Nanobody replacements against a tetratricopeptide repeat protein

The target was a tetratricopeptide repeat protein from Candidatus Microthrix sp.

Target sequence: TPDAVRAHSVSLNKIGDVYRAQGDWTQAEAAYQSSLNIRERLAEQLGTPEALRDHSISLNKLSELQDLVEPGS

Starting nanobody, numbered sequentially along the chain: QVQLVESGGGLVQAGGSLRLSCAASGSIISRYTTGWYRQAPGKQRELVATILRSGSTDYADSVKGRFTISRDNAKNTVYLQMNSLKPEDTAVYYCRHFSKRGGTYTSYWGQGTQVTVSS

All structures and binding outcomes here came from prediction, with interfaces scored by computer rather than measured.

The first mutant combined G103→Y and Y105→W in the binder's CDR3. G103 had made a backbone hydrogen bond to target N37, while Y105 had packed against target Q33, L36, N37, E40 and L62 and hydrogen-bonded to Q33, E40 and Q66. It was inferior by the score to the parent sequence, the best design so far. No reliable pose emerged, so neither replacement could be singled out.

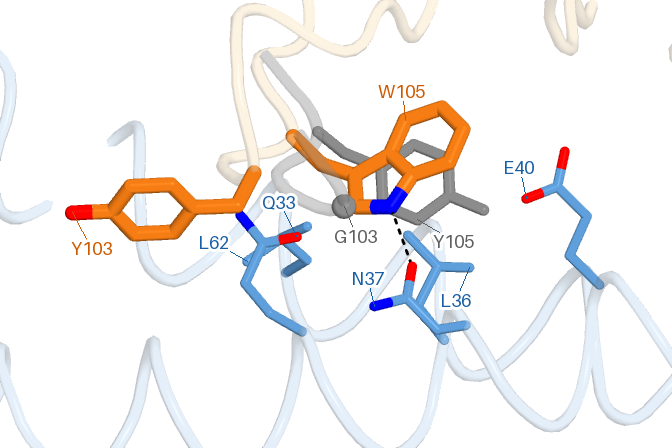
Y105→W and G103→Y beside target Q33, L36, N37, E40 and L62, with old side chains gray, new ones orange and target residues blue. These views use one predicted model apiece and draw its polar contacts as dashes; only those that persist from model to model count as bonds in the text.

Next came T33→I in CDR1 and T104→I in CDR3. T33 had rested against target H55, and T104 had only grazed target Q33. The result was a predicted loss, with the binder's placement uncertain. Both replacements removed a hydroxyl, but the contacts did not show whether that mattered.

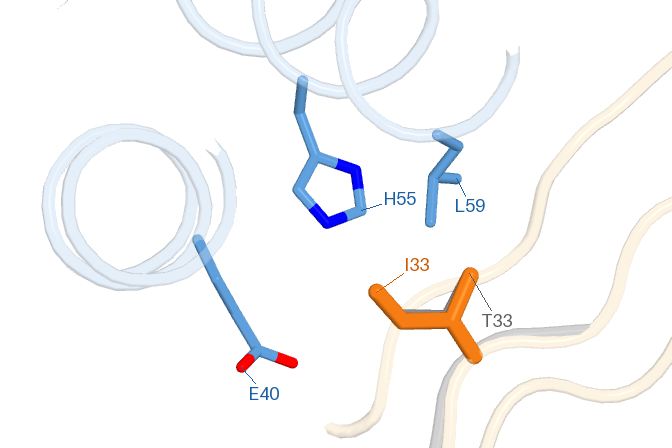
T33→I overlaid on the parent pose, near target E40, H55 and L59.

T33→W was paired with R53→F in CDR2, changing the contact with target H55 and a salt bridge to target E44. The score was essentially level, and the parent sequence stayed. The binder sat differently, however: W33 lay against target Q33, and F53 packed on target W25, E29 and V69, with a backbone hydrogen bond to E29. The aromatics seemed to suit another surface without improving the predicted fit.

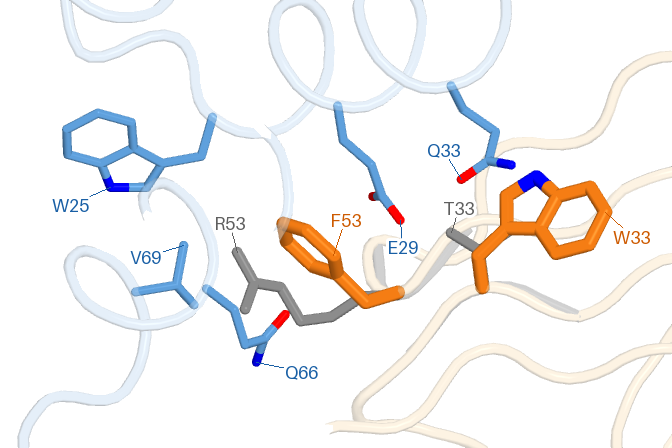
R53→F and T33→W with target W25, E29, Q33, Q66 and V69, the old binder overlaid on the new pose.

Another mutant carried S56→Y in CDR2, where serine had touched target L52, and Y105→K, where tyrosine had spanned target L36, E40 and their neighbors. It scored as inferior and had no dependable pose. A flexible lysine may have been a poor substitute for a broad ring, though the added bulk at 56 could also have been responsible.

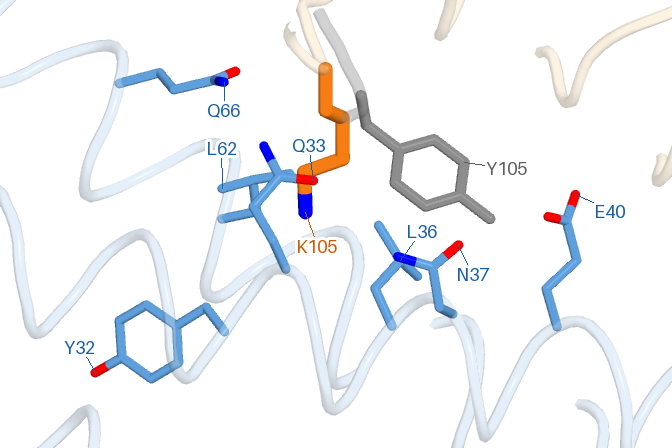
Y105→K overlaid on the parent pose, among target Q33, L36, N37, E40 and L62.

R53→H and Y105→W altered the arginine paired with target E44 and the tyrosine lying over target L36 and L62. A predicted loss followed, without a trustworthy model of the complex. Histidine is shorter than arginine and mostly uncharged, so it probably could not keep the salt bridge, but its effect was not isolated.

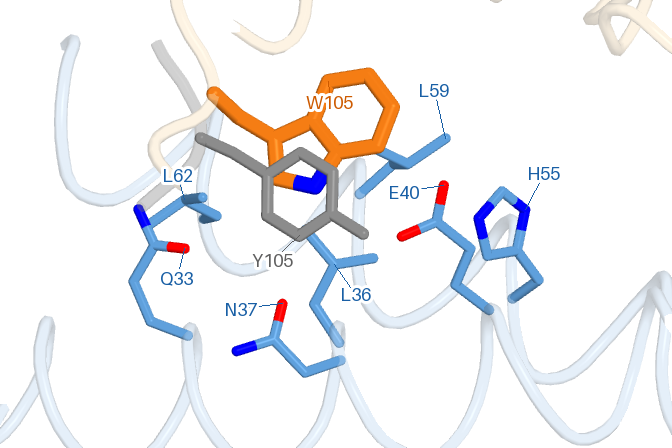
Y105→W near target Q33, L36, N37, E40 and L62.

R53→T came with R96→Y in CDR3. Binder R53 had paired with target E44, while R96 had packed on and hydrogen-bonded to target S63 and formed a salt bridge with target D67. By the score this mutant was inferior, and its position was unresolved. Giving up both salt bridges with nothing to compensate was a plausible cause.

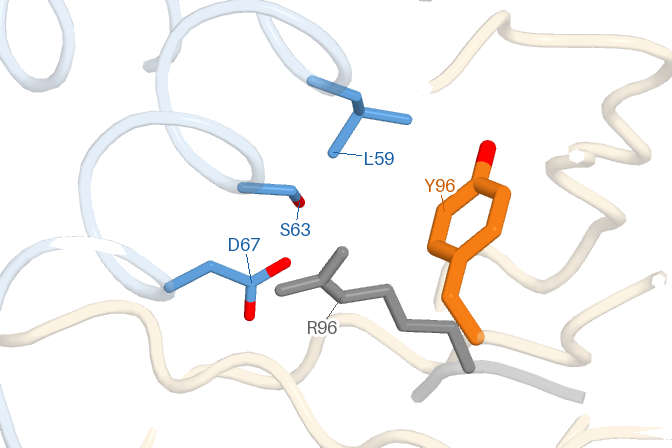
R96→Y beside target L59, S63 and D67.

The binder's L52, in CDR2, had packed against the target's L52 and H55. L52→Y was tried with T104→N, at the threonine skimming target Q33. The pair gave a predicted loss and no settled pose. Tyrosine's size and hydroxyl may have fitted this small patch badly, although asparagine could have contributed.

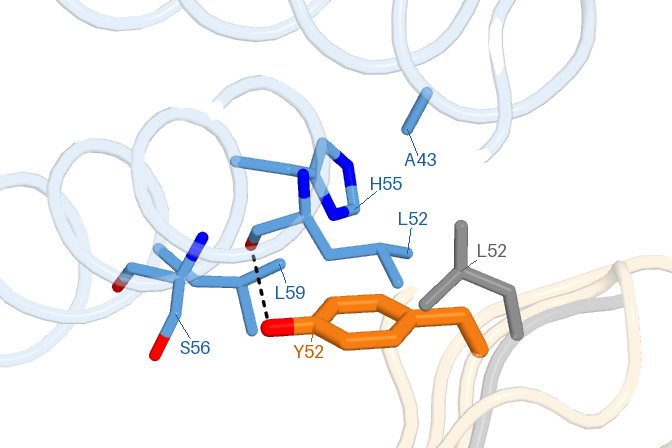
Binder L52→Y near target A43, L52, H55, S56 and L59.

L52→S and R96→Y changed the leucine against target L52 and H55 and the arginine against target S63 and D67. The mutant was inferior by the score and could not be placed with confidence. Serine offered little nonpolar surface, and tyrosine could not form a salt bridge, so either might have hurt.

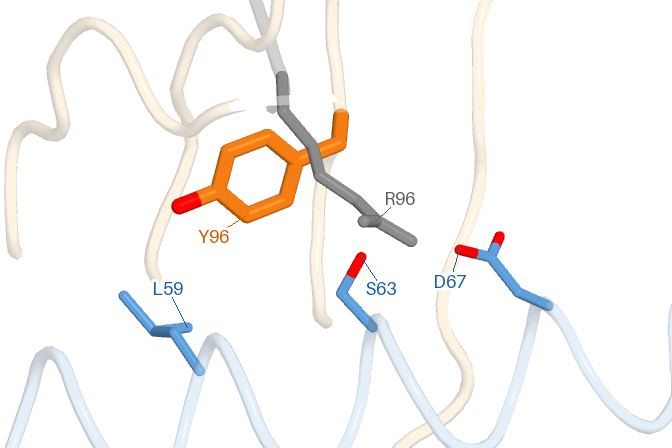
R96→Y with target L59, S63 and D67.

T33→I, at the contact with target H55, was then joined by T57→F in CDR2, where threonine had just brushed target L52. This registered as a predicted loss, with no convincing pose. Both mutants containing I33 had now lost ground, but each carried another replacement.

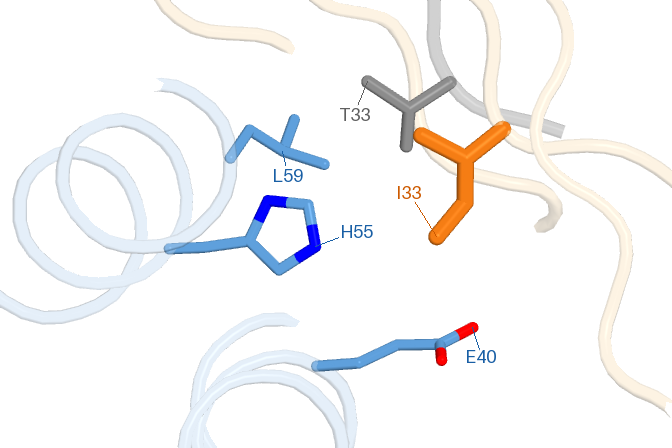
T33→I beside target E40, H55 and L59.

T57→W and D58→Q changed adjacent CDR2 residues. T57 had scarcely reached target L52, whereas D58 had packed against it and made a salt bridge with target R53. The score marked the mutant as inferior, and its pose was unreliable. Glutamine may have surrendered the charge pair while adding little packing.

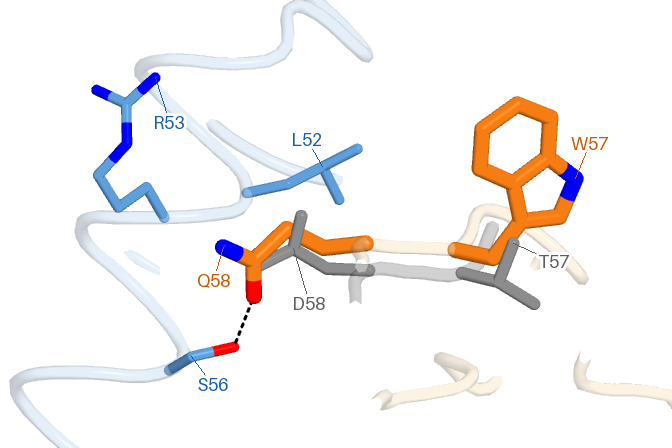
D58→Q and T57→W near target L52, R53 and S56.

D58→G was combined with F98→Y in CDR3. The aspartate had engaged target L52 and R53, and the phenylalanine had lain on target L59. The outcome was a predicted loss with no clear binding arrangement. Glycine removed a side chain and tyrosine brought a hydroxyl toward a nonpolar contact, both possible costs.

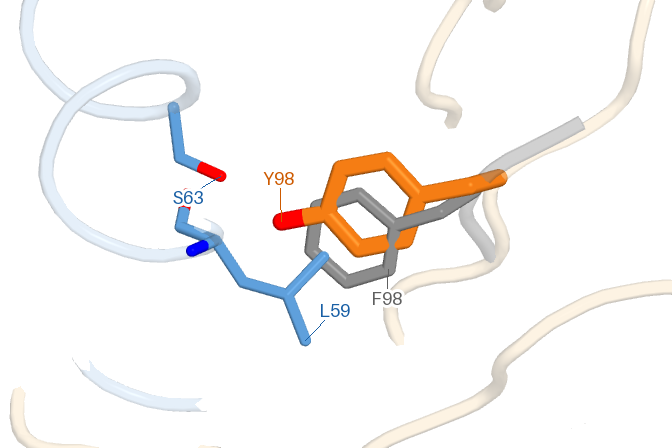
F98→Y overlaid on the parent pose, beside target L59 and S63.

L52→F and S107→G replaced the leucine on target L52 and H55 and a CDR3 serine hydrogen-bonded to target Q66. The predicted change was negligible, and neither was kept. F52 held the same partners, and G107 bonded to Q66 through its backbone. Binder F98 gained packing on target S63, while binder T33, L47 and D58 each lost a packing contact. Position 52 apparently tolerated a nonpolar ring.

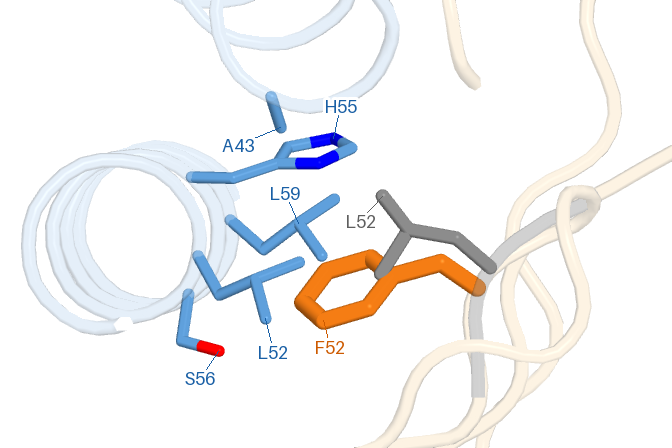
Binder L52→F among target A43, L52, H55, S56 and L59.

T33→P and D58→R acted on the residue touching target H55 and the one contacting target L52 and R53. This mutant proved inferior by the score, with no credible pose. Arginine would have put a positive charge near target R53, and proline may have distorted CDR1.

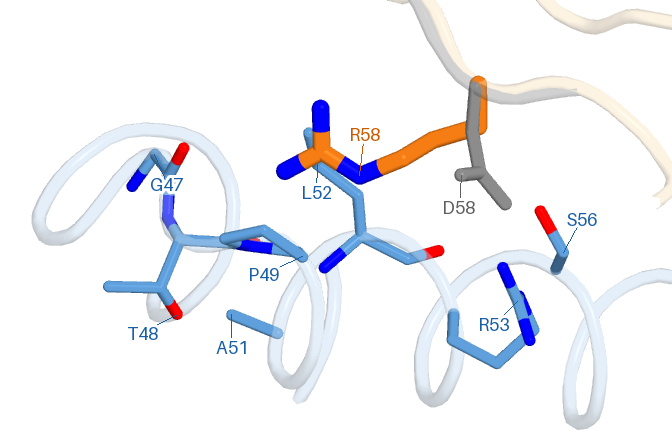
D58→R overlaid on the parent pose, near target P49, L52, R53 and S56.

S54→G and D58→W both fell in CDR2. S54 had lightly touched target E44, and D58 had met target L52 and R53. The pair brought a predicted gain and became the parent sequence. W58 packed on target L52 and S56, while G54 made no consistent contact. Binder R45 gained a salt bridge to target D67 and binder L52 reached target A43. Binder T33 left target H55, and binder K64 no longer sat near the like charge of target R53. Broad packing by the indole plausibly outweighed the lost salt bridge, though glycine's flexibility may have helped.

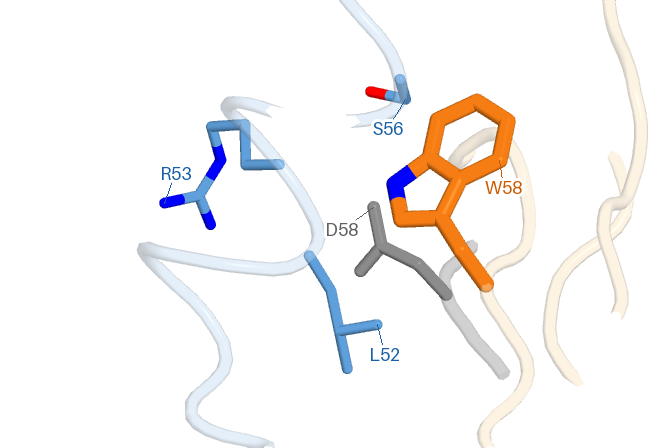
D58→W with target L52, R53 and S56.

R96→I and G103→Y were made on this new parent sequence, in which R96 only grazed target S63 and Q66 and G103 had no stable partner. The mutant was far superior by the score, and both replacements were carried forward. Y103 packed on target N37 and hydrogen-bonded to it through the backbone, while I96 stayed marginal to target S63. Binder T33 regained target H55, and framework Y37 packed on and hydrogen-bonded to target N60. Tyrosine may have steadied the loop and isoleucine removed an underused charge, but their shares could not be separated.

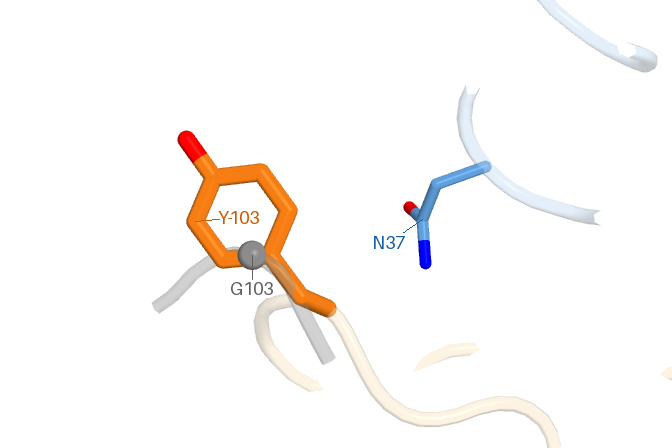
G103→Y beside target N37.

F98→L and Y105→W followed. F98 had packed on target L59 and S63, and Y105 had covered target L36, N37, E40 and L62, with hydrogen bonds to Q33, E40 and Q66. The mutant was superior by the score and became the parent sequence.

L98 kept target L59. W105 retained the backbone bonds to target Q33 and Q66, packed on L36 and E40, and hydrogen-bonded to N37. Binder R45 added a salt bridge to target E64, and binder S56 and W109 gained packing, while binder T33 lost target E40 and H55 and binder Y37 lost its bond to target S63. Tryptophan at 105 had appeared in two earlier predicted losses, so its value probably depended on its surroundings, perhaps including the smaller L98.

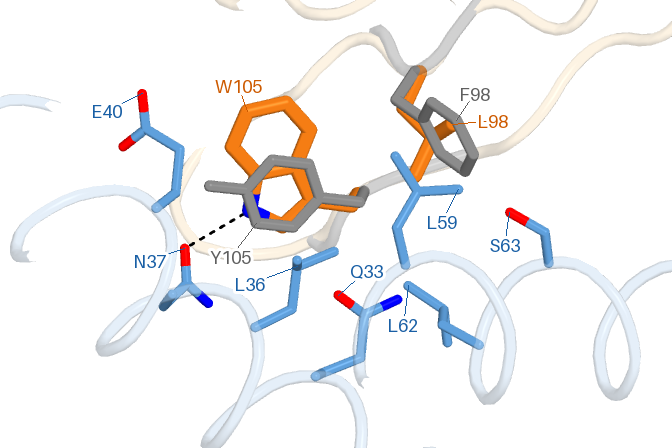
Y105→W and F98→L among target Q33, L36, N37, E40, L59 and S63.

T57→W was paired with S107→D. T57 had hardly touched target L52, but S107 had packed on target S63 and bonded to target Q66 through both backbone and side chain. The predicted loss was large, and no reliable pose remained. Aspartate near target D67 may have been repelled, although every mutant with an aromatic at 57 had also been inferior.

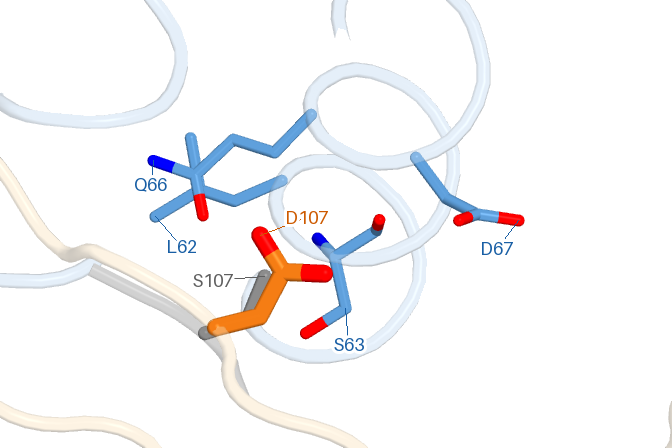
S107→D overlaid on the parent pose, near target L62, S63, Q66 and D67.

S56→N and W105→S replaced the serine against target L52 and the tryptophan engaging target Q33, L36, N37, E40 and Q66. By the score the mutant was inferior. N56 hydrogen-bonded to the backbone of target A43, and S105 kept only the backbone bonds to Q33 and Q66. Binder T33, Y37 and L52 picked up contacts, while R45 lost target E64. The missing ring was the likeliest cost, suggesting that backbone bonds could not make up for its packing.

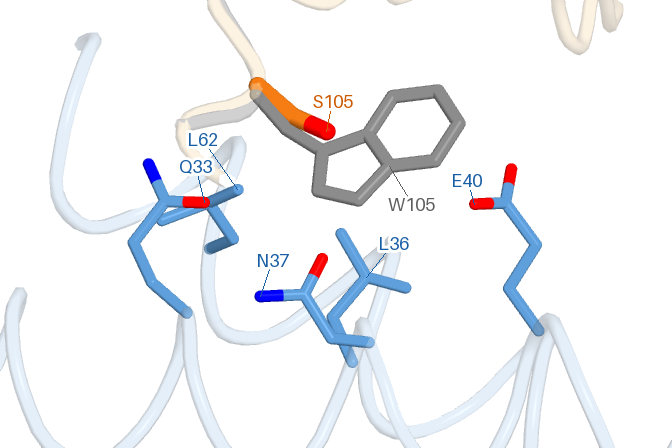
W105→S beside target Q33, L36, N37, E40 and L62.

W58→D and Y103→P changed the tryptophan lying across target L52, R53 and S56 and the tyrosine whose backbone bonded to target N37. A large predicted loss resulted. The pose shifted, with D58 packing on target L52 and hydrogen-bonding to target S56, but forming no salt bridge to R53. P103 merely grazed target Q33, and binder R45, L47 and L52 each lost a contact. Aspartate covered less surface, and proline lacks a backbone NH and restricts the loop, so both probably contributed.

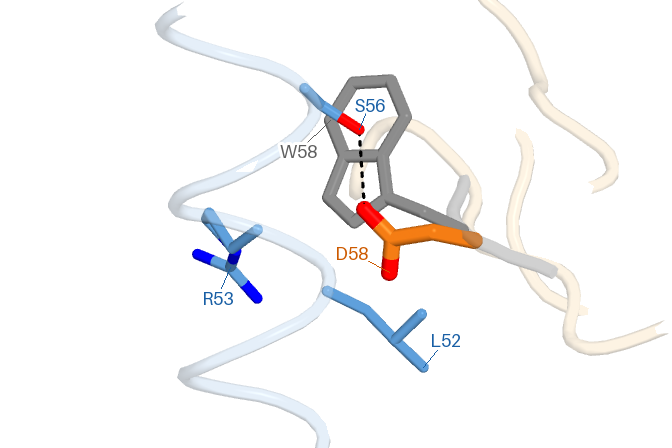
W58→D with target L52, R53 and S56.

The best design carried S54→G, D58→W, R96→I, F98→L, G103→Y and Y105→W. It was far superior to the start by the score, with a confidently predicted interface.

Final sequence: QVQLVESGGGLVQAGGSLRLSCAASGSIISRYTTGWYRQAPGKQRELVATILRGGSTWYADSVKGRFTISRDNAKNTVYLQMNSLKPEDTAVYYCIHLSKRGYTWTSYWGQGTQVTVSS

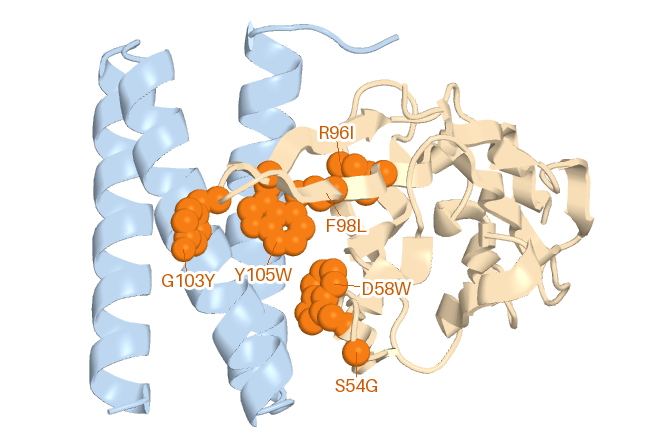
The final complex, with the target pale blue, the binder pale orange and side chains that differ from the start as orange spheres.

The predictions favored a binder with broad rings on two helical patches: tryptophan at 58 over target L52, R53 and S56, and an aromatic at 105, ultimately tryptophan, over target L36 and E40. Between them they favored nonpolar side chains, leucine or phenylalanine at 52 against target L52 and H55, and leucine at 98 against target L59. Tyrosine at 103 and isoleucine at 96 were favored as a pair.

Hydrogen bonds framed this packing in the model, from the backbones of binder R53 and G54 to target E44, Y103 to target N37, and W105 to target Q33 and Q66, with a small, neutral S107 also holding Q66. The framework took part too, with Y37 on target N60, L47 on target S56 and L59, W109 on target S63 and D67, and a positive R45 paired with target E64 and D67.

With the caution that every replacement was tested alongside another, the predictions argued against serine or lysine at 105, proline at 103, aspartate at 107, aromatics at 57, tyrosine at 96, isoleucine or proline at 33, hydroxyl-bearing residues at 52, and small or charged residues in place of W58.